An arginine projects from a helix of the target, a DUF1667 domain-containing protein from Aminiphilus, beside a hydrophobic patch and strands rich in serine. Facing this site is a helical minibinder of 76 residues.

Target sequence: MSGARLVSRLEFLCVICPNGCDLVVAVEGTSPPKVLDVTGHRCPRGVDYAVSEVECPLRSIASSVRIQCGEMPLASVRTDRPIPLNSVFGVMEELRRCVAEAPVRIGDVLLEHAAGTVCRILVTRNVERLEKGGCQKG

Starting binder: SRRERIKRRLLRIFRKNRKKSSKEIARKIRKVLKEKYGLKVEKLPEEVLVDFVEKNKEGNEEMILYNFEILLDVLQ

Predicted starting complex, target first:
Amino acid sequence: MSGARLVSRLEFLCVICPNGCDLVVAVEGTSPPKVLDVTGHRCPRGVDYAVSEVECPLRSIASSVRIQCGEMPLASVRTDRPIPLNSVFGVMEELRRCVAEAPVRIGDVLLEHAAGTVCRILVTRNVERLEKGGCQKG
Amino acid sequence: SRRERIKRRLLRIFRKNRKKSSKEIARKIRKVLKEKYGLKVEKLPEEVLVDFVEKNKEGNEEMILYNFEILLDVLQ
């Protein structure tokens, strides 16, 4: 039995509480997708979770930024908050173009509004300044 | 393209070795980059690659592939 062209069925685990409900979600394949029904939940928060995951999924990013004059060529970074899935590749593209000058320290904010989102990009690895051979401004 | 083939190979290594330590995965990736593709892996210290693997264990495939772009940019 094929579903209607506009409706699909998704299954995933609710992670809101220790019960771990197995959710079944009926989805209209519009853009953005719309939740039509949620079953398998034991509380209203399971419904909210399913709607969020379908209609506006959020993700955290862990990536790297090029470091100029650093003892290492890259420093690990992350977003300080989840961002819309639709913004992820824009953020990652901006990070790919980003070059920070060493030193950088864990917690340093490299970008305040990555790709027009409200998220900050935080350094998650110390990278010391390279002393040998002198360093040129980039 | 060659770059896309490298990224897909690296992703396969990453996925097939998910249960191994980040250090083991990093070493496998580094070896493939050097031996199979002839890339200058000295520009990518093992410590950096271990950190990359550690941070990407929870990422989806598309984000991991994009992060590989950053690694490959370093190796140019």

All structures and binding changes described here come from computation, with nothing measured in a laboratory. Each step mutates the running best, initially the starting binder.

Q: Binder Glu47 in helix 3 forms a salt bridge with target Arg125. In helix 4, Glu62 rests on target Phe89 and Glu69 pairs with target Arg96. What do E47G, E62V and E69Q do together?

A: The variant is far inferior by the score. It cannot be placed reliably on the target, possibly because two arginines each lose an acidic partner.

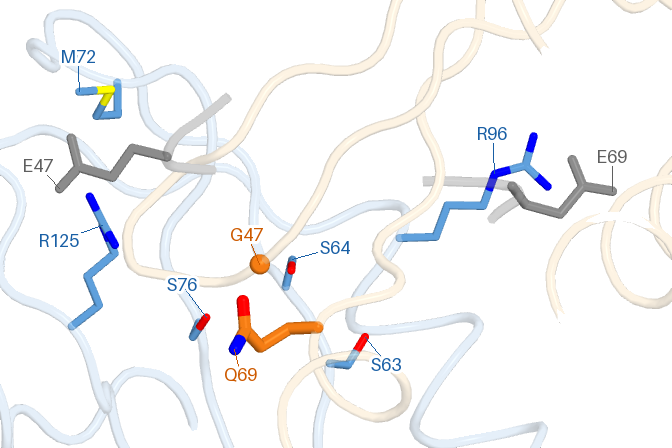
E47G and E69Q laid onto the earlier pose near target Arg125 and Arg96, with old side chains gray, new ones orange and target residues blue. In every panel, a dashed line is a polar contact in that particular model; the text goes by what most predictions agree on, which may be fewer bonds.

Q: Binder Asp73 in helix 4 also pairs with target Arg96. How does the longer acid of D73E fare?

A: Predicted binding is weaker. Glu73 keeps the salt bridge and adds a backbone hydrogen bond with target Arg66, but binder Pro45 leaves target Met72, perhaps reflecting a shifted fit.

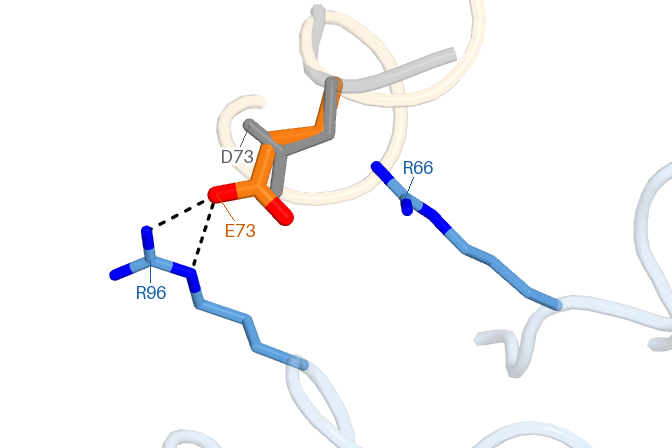
D73E with target Arg66 and Arg96.

Q: Binder Val48 in helix 3 lies against target Met72 and Leu74. What comes of enlarging it with V48I?

A: The score is about level, so valine stays. Isoleucine also reaches target Arg125, apparently without benefit.

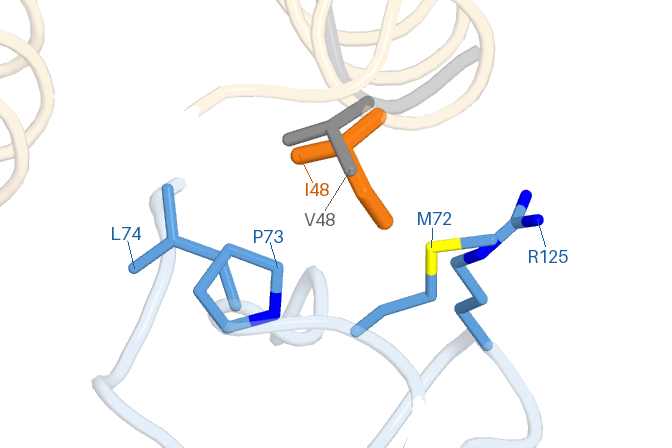
V48I among target Met72, Leu74 and Arg125.

Q: Binder Arg9 in helix 1 has no lasting target contact. In helix 4, Tyr66 touches target Phe89, Met92 and Glu93, hydrogen bonding to the last, while Glu69 pairs with target Arg96. What about R9E, Y66M and E69D?

A: This variant is predicted to bind more tightly and becomes the running best. Glu9 still lacks a partner, Met66 covers target Phe89 and Met92, and Asp69 retains the salt bridge. Flexible methionine may suit the hydrophobic patch, though no single mutation can be credited.

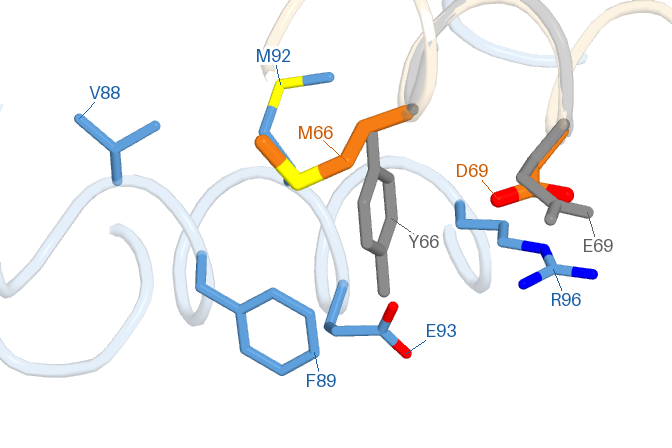
Y66M and E69D facing target Phe89, Met92 and Arg96.

Q: Binder Lys43, in a loop, only grazes target Pro73. What does K43W bring?

A: By the score, it is inferior. Tryptophan makes equally scant contact, and binder Pro45 loses its hold on target Pro73, suggesting that the bulk disturbs the loop.

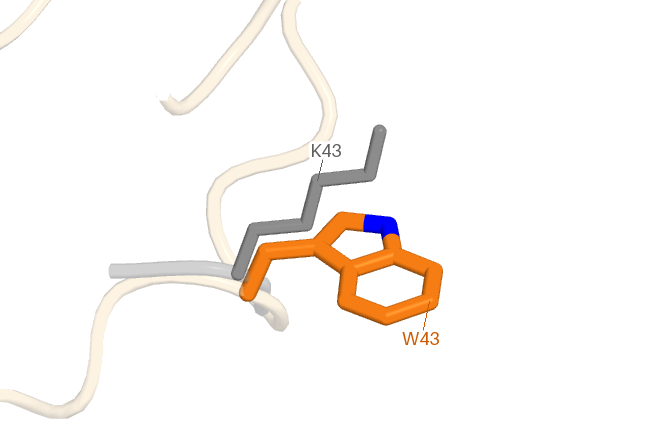
K43W, with no target residue near enough to draw.

Q: Binder Arg3 in helix 1 sits near target Arg96, another positive charge. How does R3K compare?

A: It is predicted to bind more weakly. Lysine leaves the like charges close, and binder Met63 gains contact with target Ile61; neither explains the decline.

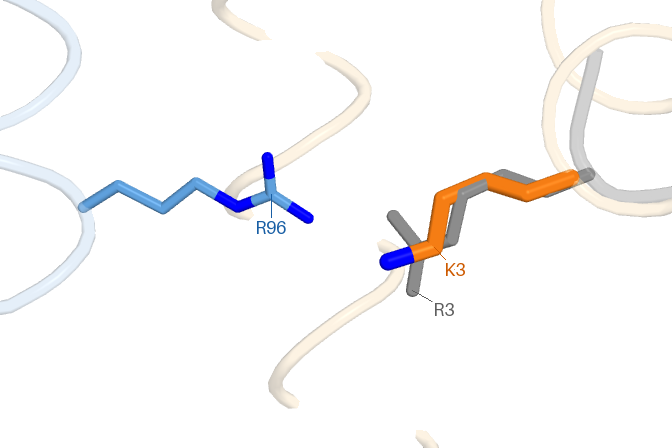
R3K near target Arg96.

Q: In the running best, Lys55 of helix 3 hydrogen bonds to target Ser76. What follows from K55R?

A: Predicted binding is essentially unchanged, and the mutation is dropped. Arginine leans on target Ser76 and hydrogen bonds to target Ser64 and the Ser63 backbone, probably an even trade of polar contacts.

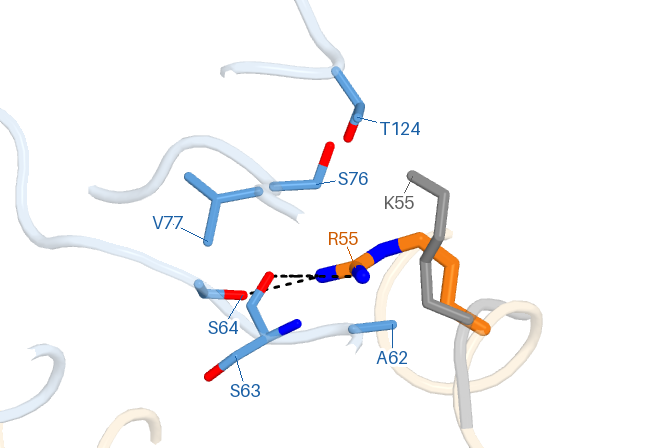
K55R beside target Ser63, Ser64 and Ser76.

Q: Binder Asp51 in helix 3 hydrogen bonds to target Ser76 and pairs with target Arg125. What does D51E do?

A: The two designs score about alike, so aspartate remains. Glutamate loses the serine bond but keeps the salt bridge, suggesting that charge matters more than length here.

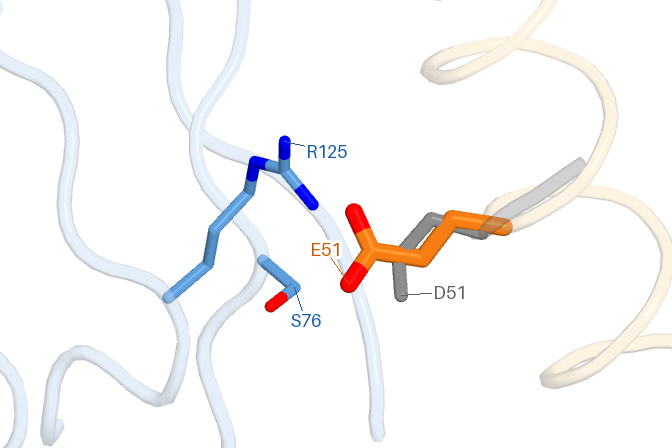
D51E with target Ser76 and Arg125.

Q: Binder Lys55 still has its hydrogen bond to target Ser76. What if K55I makes this position hydrophobic?

A: The result is superior by the score and is carried forward. Ile55 nestles against target Ala62, Ser63 and Ser76, while binder Asp51 adds packing with target Arg125. These small strand residues may be easier to cover with a nonpolar group than with a charge that must shed water.

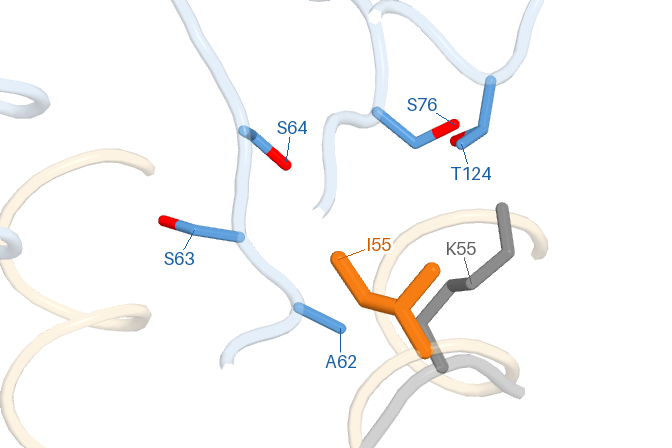
K55I against target Ala62, Ser63 and Ser76.

Q: Along binder helix 4, Met66 touches target Phe89 and Met92, Ile70 meets target Ser64 and Arg96, and Val74 covers target Pro73 and Leu74. How do M66F, I70V and V74A fare?

A: Much weaker binding is predicted. Phe66 moves from target Phe89 toward Glu93 and Arg96, Val70 keeps its partners, and Ala74 loses target Pro73. Binder Glu47 also loses its salt bridge. One larger and two smaller side chains may seat the helix differently.

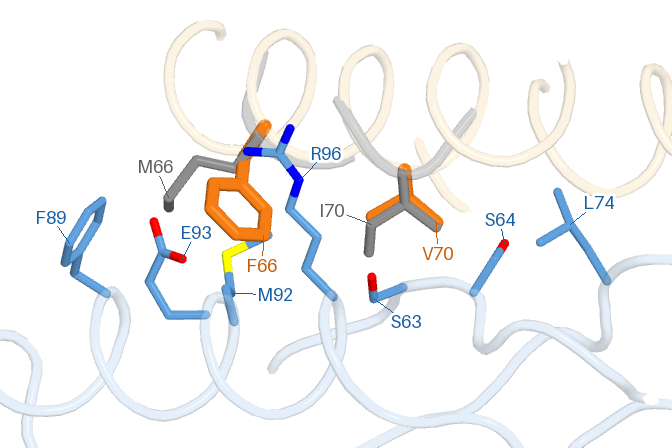
I70V and M66F near target Ser64, Phe89, Met92 and Arg96.

Q: Binder Asn67 in helix 4 hydrogen bonds to target Ser63 and the Ala62 backbone, while binder Met66 and Val74 hold the contacts just described. What happens with M66N, N67T and V74F?

A: The score puts this variant far below the running best. Thr67 touches target Ser63 but makes neither hydrogen bond, Asn66 loses target Phe89, and Phe74 loses target Leu74. Any of these losses could contribute.

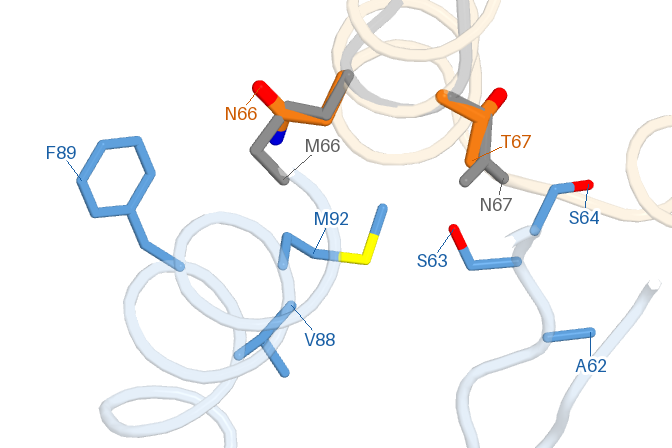
N67T and M66N near target Ala62, Ser63 and Met92.

Q: Binder Phe52 in helix 3 brushes target Ser64, Ile70 lies against target Ser64 and Arg96, and Val74 against target Pro73 and Leu74. What about F52H, I70E and V74I?

A: The combination is far inferior by the score. No dependable bound arrangement emerges. Burying a charge at binder position 70 is a plausible cause, but this step does not isolate it.

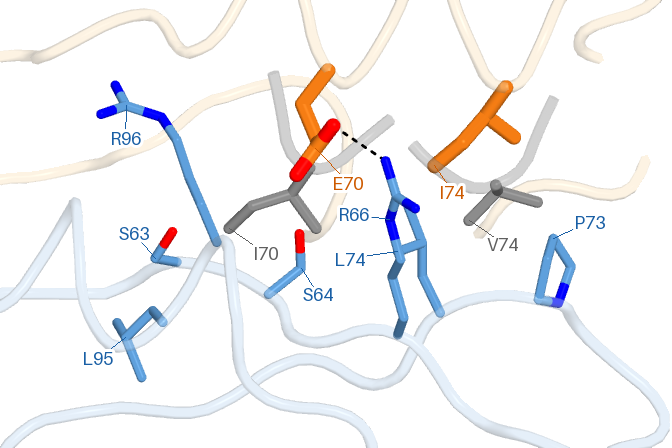
I70E and V74I with target Ser64, Pro73, Leu74 and Arg96.

Q: Binder Asn67 bonds to target Ala62 and Ser63. What does N67G do alone?

A: The binder is predicted to bind far more weakly. Glycine makes neither hydrogen bond and only skims target Met92. The asparagine probably anchors the helix to the strand, and glycine may also loosen the helix itself.

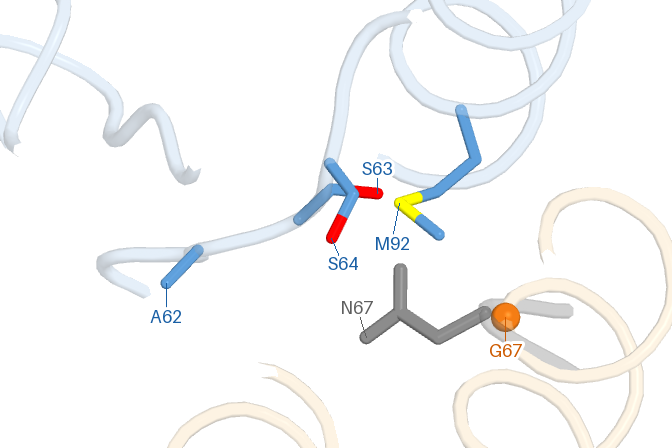
N67G opposite target Ala62, Ser63 and Met92.

Q: Binder Gly59, in the loop before helix 4, has no consistent target contact. What comes of G59N?

A: Tighter binding is predicted, and the mutation joins the running best. Asn59 hydrogen bonds to the backbone of target Ala62, and binder Met63 gains contact with target Met92. Another tie to the strand likely steadies the interface.

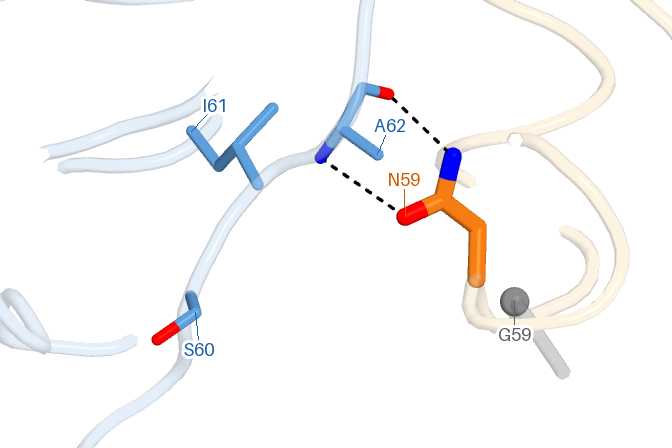
G59N beside target Ser60, Ile61 and Ala62.

Q: Binder Val32 in helix 2 lacks a regular target partner, Asp51 pairs with target Arg125, and Asn59 bonds to target Ala62. How do V32Y, D51E and N59H compare?

A: They are inferior by the score. His59 keeps the backbone bond, Glu51 keeps the salt bridge and adds target Ser76, and Tyr32 finds no partner. Binder Ile55 loses target Ser76 as other contacts shift. D51E alone was neutral before Ile55 arrived, so the two may compete, but the cause is unresolved.

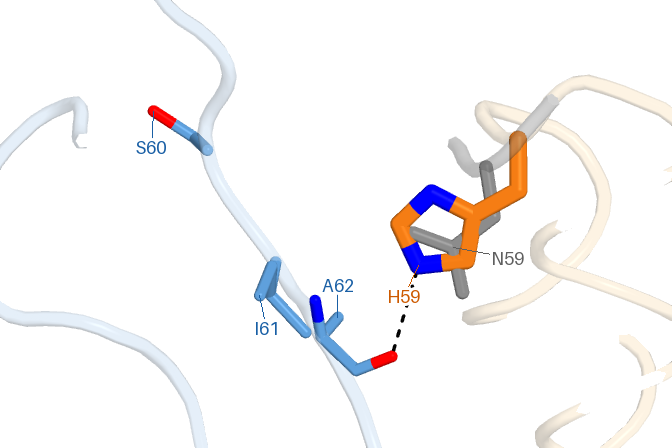
N59H with target Ser60, Ile61 and Ala62.

Q: Binder Ile70 sits against target Ser64 and Arg96. What does the larger ring system of I70W do?

A: Predicted binding is far weaker. The binder has no reliable placement, suggesting that tryptophan is too bulky for this space.

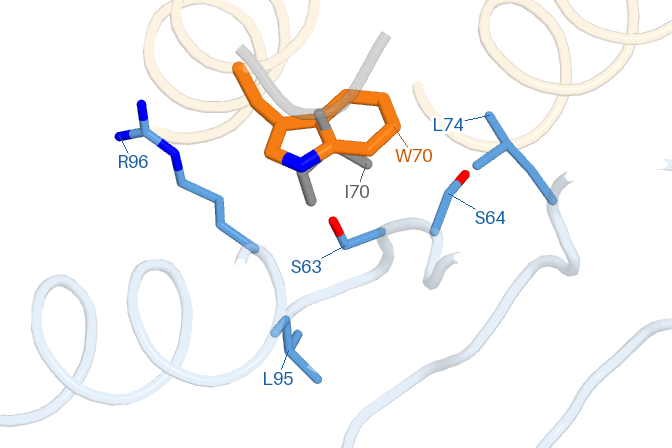
I70W near target Ser64, Leu74 and Arg96.

The overall best carries R9E, K55I, G59N, Y66M and E69D. It is far superior to the start by the score, with a confidently modelled interface.

Final binder: SRRERIKRELLRIFRKNRKKSSKEIARKIRKVLKEKYGLKVEKLPEEVLVDFVEINKENNEEMILMNFDILLDVLQ

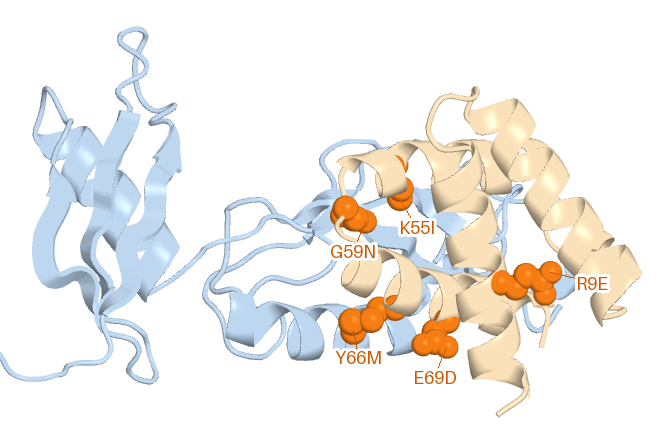
The final complex, with the target pale blue, the binder pale orange and side chains that differ from the start as orange spheres.

The predictions favor a binder that grips the target strand at Ala62 and Ser63, using asparagines at binder positions 59 and 67 for hydrogen bonds and isoleucine at 55 for packing. In the favored design, binder Met63 and Met66 cover target Val88, Phe89 and Met92, while binder Val48 and Val74 cover target Met72 to Leu74. Acids at binder positions 47 and 51 meet target Arg125, and aspartates at 69 and 73 meet target Arg96, beside the medium-sized, nonpolar binder Ile70. The predictions argue against removing the binder's amide at 67, lengthening its acid at 73, using lysine at 3, or placing tryptophan at 43 or 70. Less certainly, since those mutations came in groups, they also discourage a charge at 70 and stripping away the acids that face the target's arginines.